The target is a Bacillus protein of the Spo0E family of aspartyl-phosphate phosphatases.

Target sequence: MLMAKLNDLIENKKLKLVELVKKHGFSHTKVLHLSQEIDKLINKYMIIKKEPYNSRVQSEQIHKINKENNLII

Starting antibody Fv, with heavy (H:) and light (L:) chains each numbered sequentially: VH: EVHLLESGGNLVQPGGSLRLSCAASGFIIDLAGMSWVRQAPGKGLEWVSGVWSLSGGTDYADAVKGRFTITRDNSKNTLYLQMNSLRAEDTAIYYCAKKEILGSFDGFDSWGQGTLVTVSS VL: DIQMTQSPSSLSASVGDRVTITCQASQDIKDDLAWYQQKPGKAPELRIYDADTLHTGVPSRFSGSGSGTDFTFTISSLQPEDIATYYCQQDYNAPWTFGPGTKVDIK

Computed backbone of the complex, before any changes:
């Protein structure tokens, strides 16, 4: 399911964030951008989760959102 | 399988403009850090510009700041480089390059074949 | 900006020789260094990342070492297909600067 793949990606990037903070410190540009990346993925996850039962319209909206954010096809 | 295909390289006069394209397949372009790297004839590699995965932050080499703009179009899975106020020293093969998605900050693990930009009178 | 240097600028060696290329960064970049091989007329190819990790499919005769500011790329037994120019590149902070390259030829 798309939600499971998205959750796995979020968790993997959180693990990378811990590694980057240890290596480079909290103020490094890589840490900033990875944090923002994780936030965007979480926001996408929450949008998909919020509209679970509207069949045809939600399917079209979710497809459009995924396409615009280039999540896994 | 990852594939990057550059296009838009051409002969142009100094002061002119060009837009380069890099069509990506095998991955979602927004999920990878993307860059343009150029190589003047007989010279070494020079990083030009990049866009961060998802966050969309951009960086530029000093030599091109204010003249070049990197963008990506997620609906076409394509990276662009708008080059304005071109100079003779911008003559080079321009490569599109991708960083590893899960390793986010590794080196450039995939490269296109390059597109030649020649800036000459 | 982080400046990168390489030594030597070129070298010639015999098949089977051990080849060593060095790269220096103008500041501490931890282990955030990549090595690329570029054969004539071709795009660069990643060989090593994070200073010492072989990219998938790279032969074990290639290796990297170093951290901080000083890095080494080694081909333990030079083969004819290793004729190329080799570039280091810091992956610590943008702009992602490259070294000037080392041309490797066979005698």

All structures here are models, and every effect on binding comes from a computed interface score rather than an experiment.

The first variant is H:L31Q/H:I101W. In CDR-H1, H:L31 only grazes the target's L9 and L71 (target residues carry no prefix), while H:I101 in CDR-H3 makes a backbone hydrogen bond to K13. The pair is predicted to weaken binding. The glutamine hydrogen-bonds to the backbone of N69 and N70, but the tryptophan finds no steady contact. Losing the K13 bond may outweigh the gain, though the two effects cannot be separated.

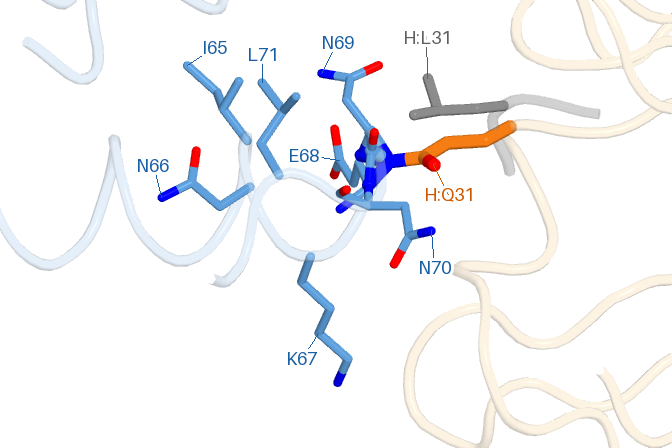
H:L31Q near N69, N70 and L71, with the old side chain gray, the new one orange and target residues blue. These views use one predicted model apiece and draw its polar contacts as dashes; the description keeps to bonds found in a majority of the models.

Next comes H:W52R in CDR-H2, where the tryptophan lies against T29, K30 and H33 and hydrogen-bonds to H33. This is computed to be strongly unfavorable, and the antibody can no longer be placed reliably. Arginine probably fails to replace the broad aromatic surface, and it brings a positive charge close to K30.

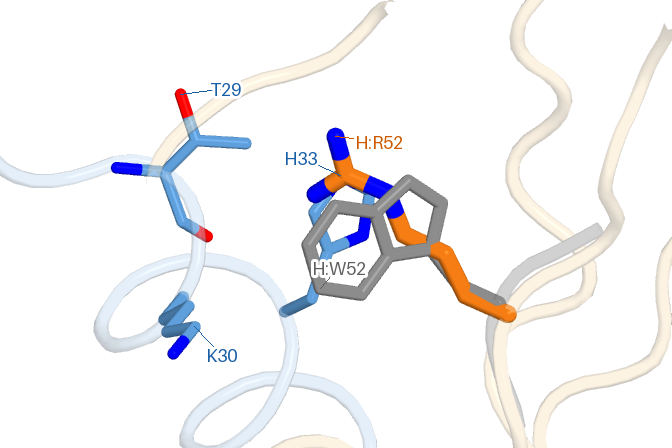
H:W52R, overlaid on the earlier design's pose, with T29, K30 and H33.

H:S53A removes the neighboring hydroxyl, which hydrogen-bonds to E37. The variant is superior by the score and becomes the current lead. Alanine simply rests against E37, suggesting that a snug fit is enough here and that the hydrogen bond did not repay the cost of stripping water from its partners.

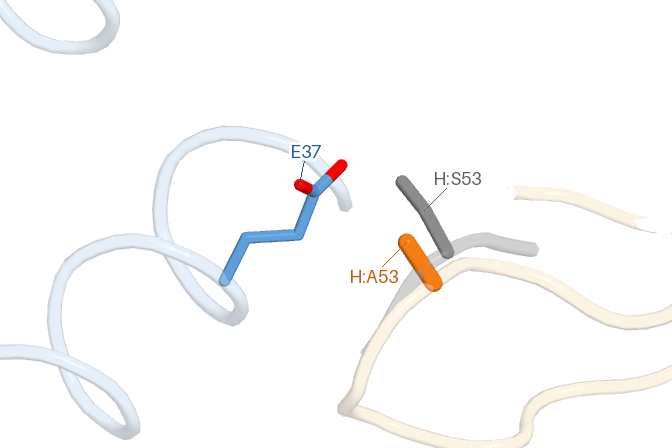
H:S53A beside E37.

H:L102Q/H:G103Y changes two CDR-H3 residues in only marginal contact, the leucine with L9, N12 and K13 and the glycine with K13 and K16. Binding is predicted to strengthen, and both substitutions are carried forward. H:Q102 makes a backbone hydrogen bond to N12, and H:Y103 leans on the same residue. Elsewhere, L:K30 gains contact with H24, H:W52 loses its bond to H33, and L:D50 approaches the like-charged E19. Engaging N12 plausibly outweighs these costs, but neither substitution can be credited alone.

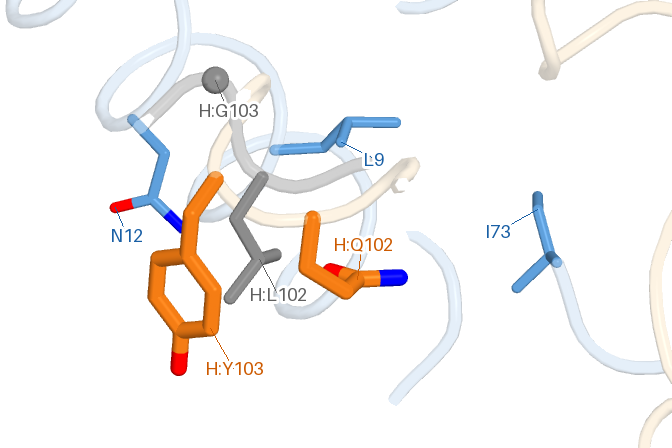
H:L102Q/H:G103Y with L9, N12 and I73.

With H:A53Y, a large ring replaces the methyl group resting on E37. The substitution is predicted to be highly deleterious, and no dependable binding mode emerges. Since serine and alanine are both accommodated, the likeliest explanation is lack of room against the target helix.

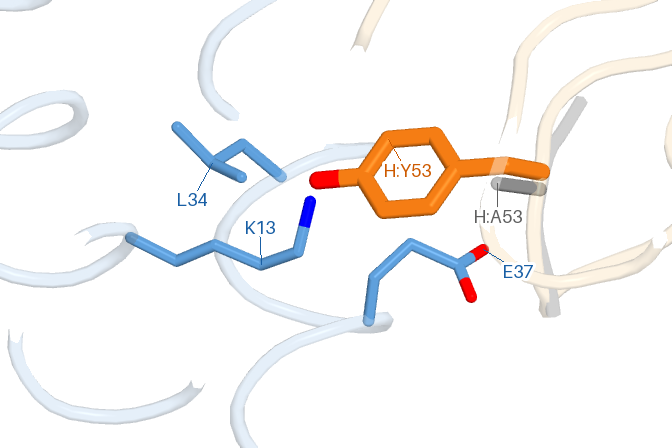
H:A53Y with K13, L34 and E37.

In CDR-L3, L:Y92W enlarges a residue that sits against H24 and H28 and makes a backbone hydrogen bond to H28. It is inferior to the current lead by the score. Tryptophan still meets both histidines, and L:N93 now touches H28, but the backbone bond is gone, as is the contact between L:K30 and H24. The bigger ring may nudge the loop out of register.

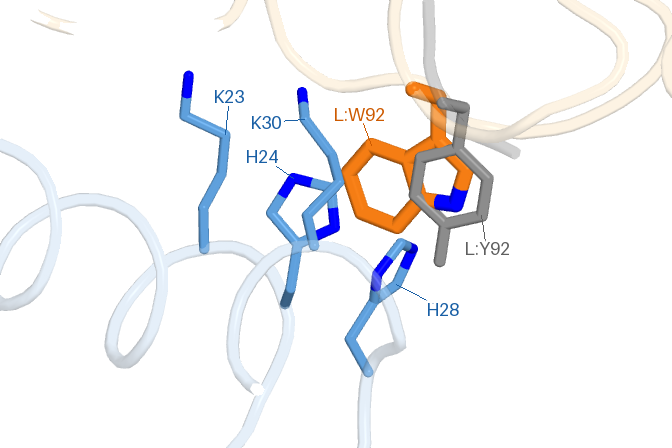
L:Y92W among K23, H24, H28 and K30.

L:D32N neutralizes a CDR-L1 aspartate that forms salt bridges with the target's K23 and K30 and a hydrogen bond with H24. Predicted binding weakens sharply. Asparagine hydrogen-bonds to H24 and K30, but both salt bridges disappear, and L:K30 loses contact with K23. The two side chains are nearly the same shape, so the negative charge appears to be what matters.

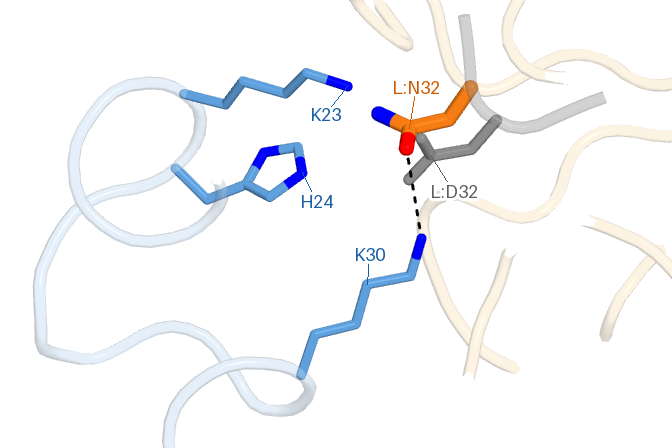
L:D32N with K23, H24 and K30.

H:L31V shortens a leucine that, in the current lead, touches I73 at the target's C-terminus. The change is predicted to be neutral and is not kept. Valine holds the same contact, so either aliphatic side chain seems adequate.

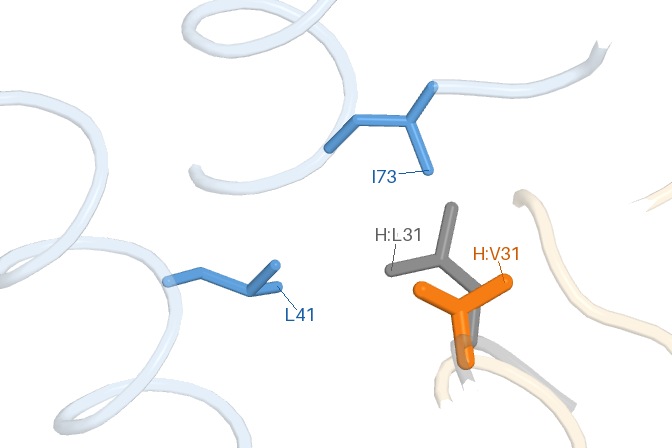
H:L31V near L41 and I73.

H:G26M/H:S104Q alters two loops. The CDR-H1 glycine makes backbone-to-backbone hydrogen bonds with N70 and I72, while the CDR-H3 serine hydrogen-bonds to K13 and lies against K16. The combination is computed to be unfavorable. Methionine's backbone pairs with N69 and I72, and it touches N70. Glutamine bonds to E37 instead of K13, and H:W52 regains its bond to H33. Either the shifted backbone pairing or the loss of the lysine contacts could be responsible.

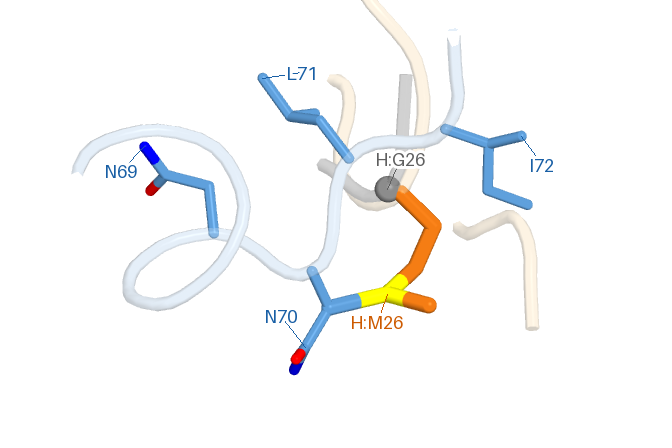
H:G26M alongside N69, N70, L71 and I72.

In H:F27N/H:Y103E, polar residues replace two aromatics: a CDR-H1 phenylalanine that brushes N70, L71 and I72, and the tyrosine leaning on N12. By the score, this variant is inferior. Asparagine has no lasting contact, and glutamate only skims K16. The lost packing on N12 may be the cost, but a phenylalanine at this position also commonly supports the fold of CDR-H1.

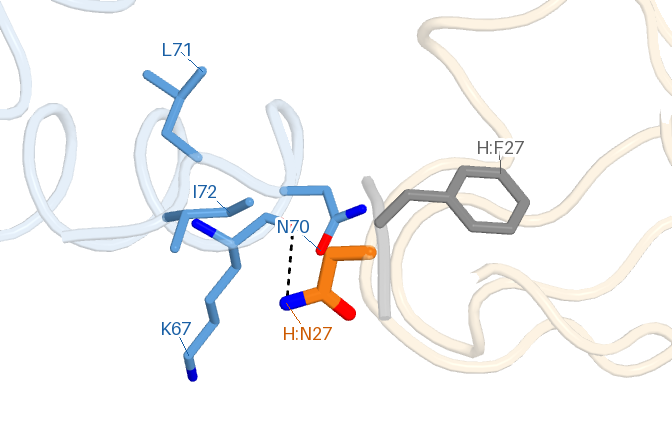
H:F27N with K67, N70, L71 and I72.

L:Y92R returns to the tyrosine that contacts H24 and H28. This substitution is predicted to weaken binding greatly. Arginine keeps the backbone bond to H28 and both touches and hydrogen-bonds to H24, while H:W52 recovers its H33 bond and L:K30 loses H24. Those contacts hardly explain so large a drop. A positive charge near the target's K23 and K30 is a plausible cause.

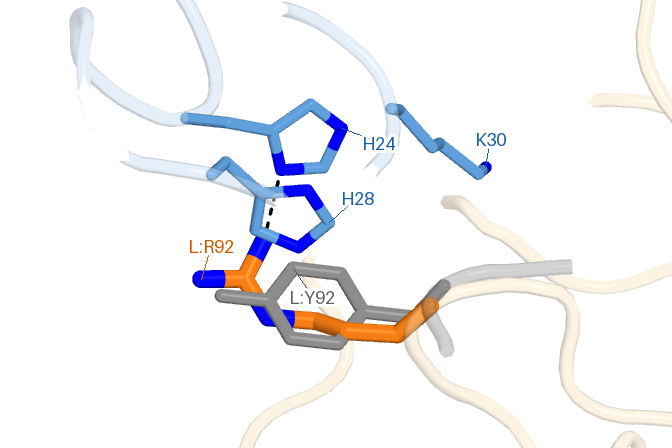
L:Y92R with H24, H28 and K30.

H:L54I/L:K30Q combines a change in CDR-H2, where the leucine lies across E37, K40 and L41, with one in CDR-L1, where the lysine rests against K23 and H24. The result is computed to be markedly unfavorable. Isoleucine retains all three neighbors, and glutamine hydrogen-bonds to H24 and the K23 backbone. L:N93 gains contact with H28, while H:S55 loses Q36. Little here accounts for the size of the penalty; isoleucine's branching might disturb CDR-H2, but neither substitution is tested alone.

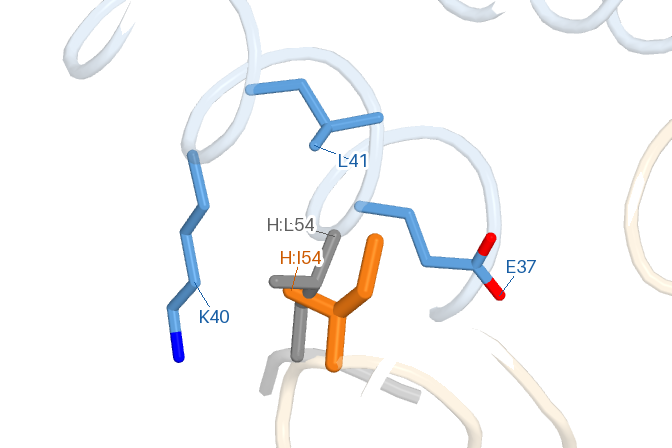
H:L54I against E37, K40 and L41.

L:Y92H puts a smaller ring in place of the tyrosine beside H24 and H28. The score is essentially unchanged, and tyrosine stays. Histidine gives up the packing against both target residues yet preserves the backbone bond to H28. Taken with tryptophan and arginine, this suggests that the position needs that bond and a largely uncharged side chain more than extensive packing.

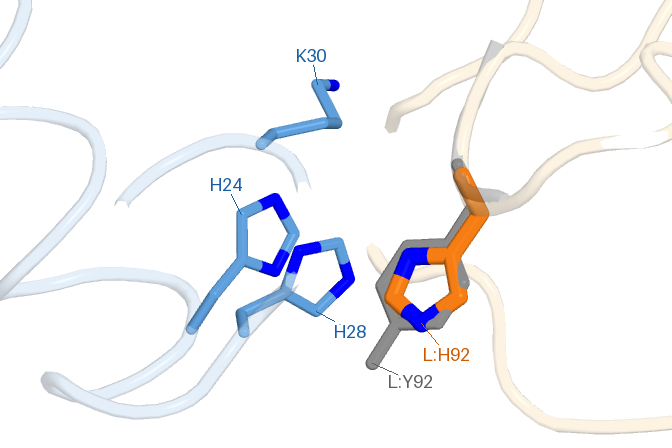
L:Y92H near H24, H28 and K30.

H:W52R/H:S104R replaces both the tryptophan covering T29, K30 and H33 and the serine contacting K13 and K16. It is predicted to be severely deleterious, with the antibody's position left uncertain. H:W52R did the same by itself in the starting design, so it could explain the whole effect, and little can be learned about H:S104R.

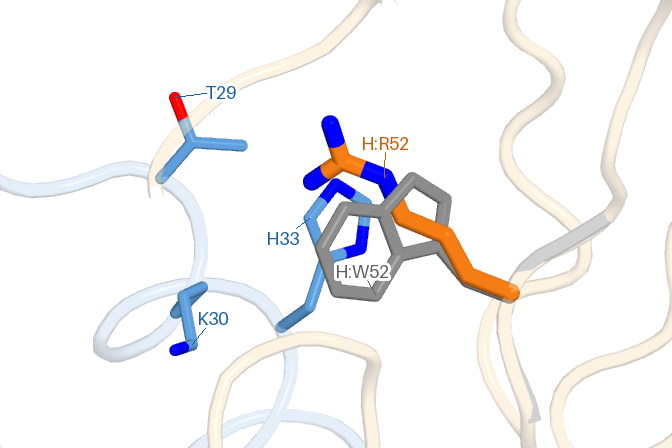
H:W52R, overlaid on the earlier design's pose, beside T29, K30 and H33.

H:F105L trims a CDR-H3 phenylalanine that lay against L20, K30 and L34 at the start but only grazes K16 in the current lead. The substitution is predicted to be beneficial and is kept. Leucine makes no steady contact with the target, so its own interactions do not explain the gain. A smaller side chain may let the loop settle better, and in this model the adjacent H:D106 forms a salt bridge with K30.

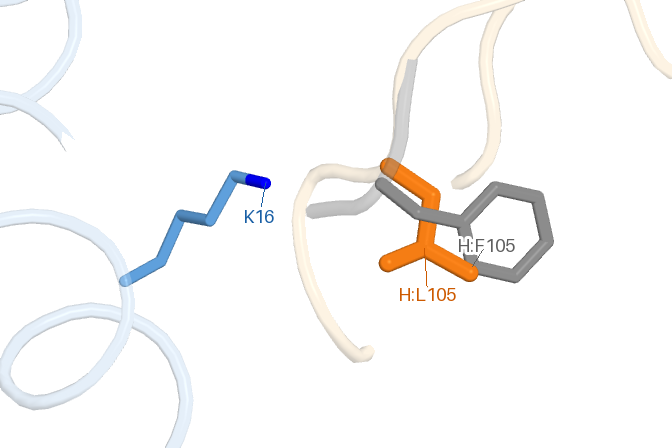
H:F105L near K16.

This design, carrying H:S53A/H:L102Q/H:G103Y/H:F105L, is the best of the run. It is far superior to the start by the score, and its interface is modelled with confidence.

Final sequence: VH: EVHLLESGGNLVQPGGSLRLSCAASGFIIDLAGMSWVRQAPGKGLEWVSGVWALSGGTDYADAVKGRFTITRDNSKNTLYLQMNSLRAEDTAIYYCAKKEIQYSLDGFDSWGQGTLVTVSS VL: DIQMTQSPSSLSASVGDRVTITCQASQDIKDDLAWYQQKPGKAPELRIYDADTLHTGVPSRFSGSGSGTDFTFTISSLQPEDIATYYCQQDYNAPWTFGPGTKVDIK

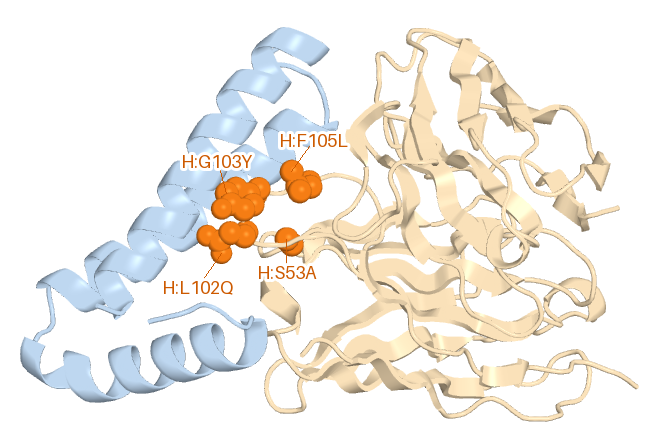
The final complex, with the target pale blue, the antibody pale orange and side chains that differ from the start as orange spheres.

For this target, the predictions favor acidic residues facing K23 and K30. L:D32 bridges both lysines and shows the clearest need for charge, with L:D31 and H:D106 adding salt bridges of their own. Beside H24 and H28, tyrosine or histidine at position L:92 preserves the backbone bond and is preferred to tryptophan or arginine.

Along the helix from T29 to L41, the models favor the aromatic face of H:W52, a very small residue such as H:A53 against E37, and leaving H:L54 and H:S55 in place. In CDR-H3, the preferred arrangement keeps the bonds from H:I101 and H:S104 to K13, sets H:Y103 against N12 with H:Q102 alongside, and has leucine rather than phenylalanine at H:105, although the evidence for all but the last comes from paired substitutions.

The main things to avoid are arginine near the target's K30, a neutral amide in place of L:D32, and bulk at H:53. New hydrogen bonds alone are a poor guide, since several variants gain them and are still predicted to bind more weakly.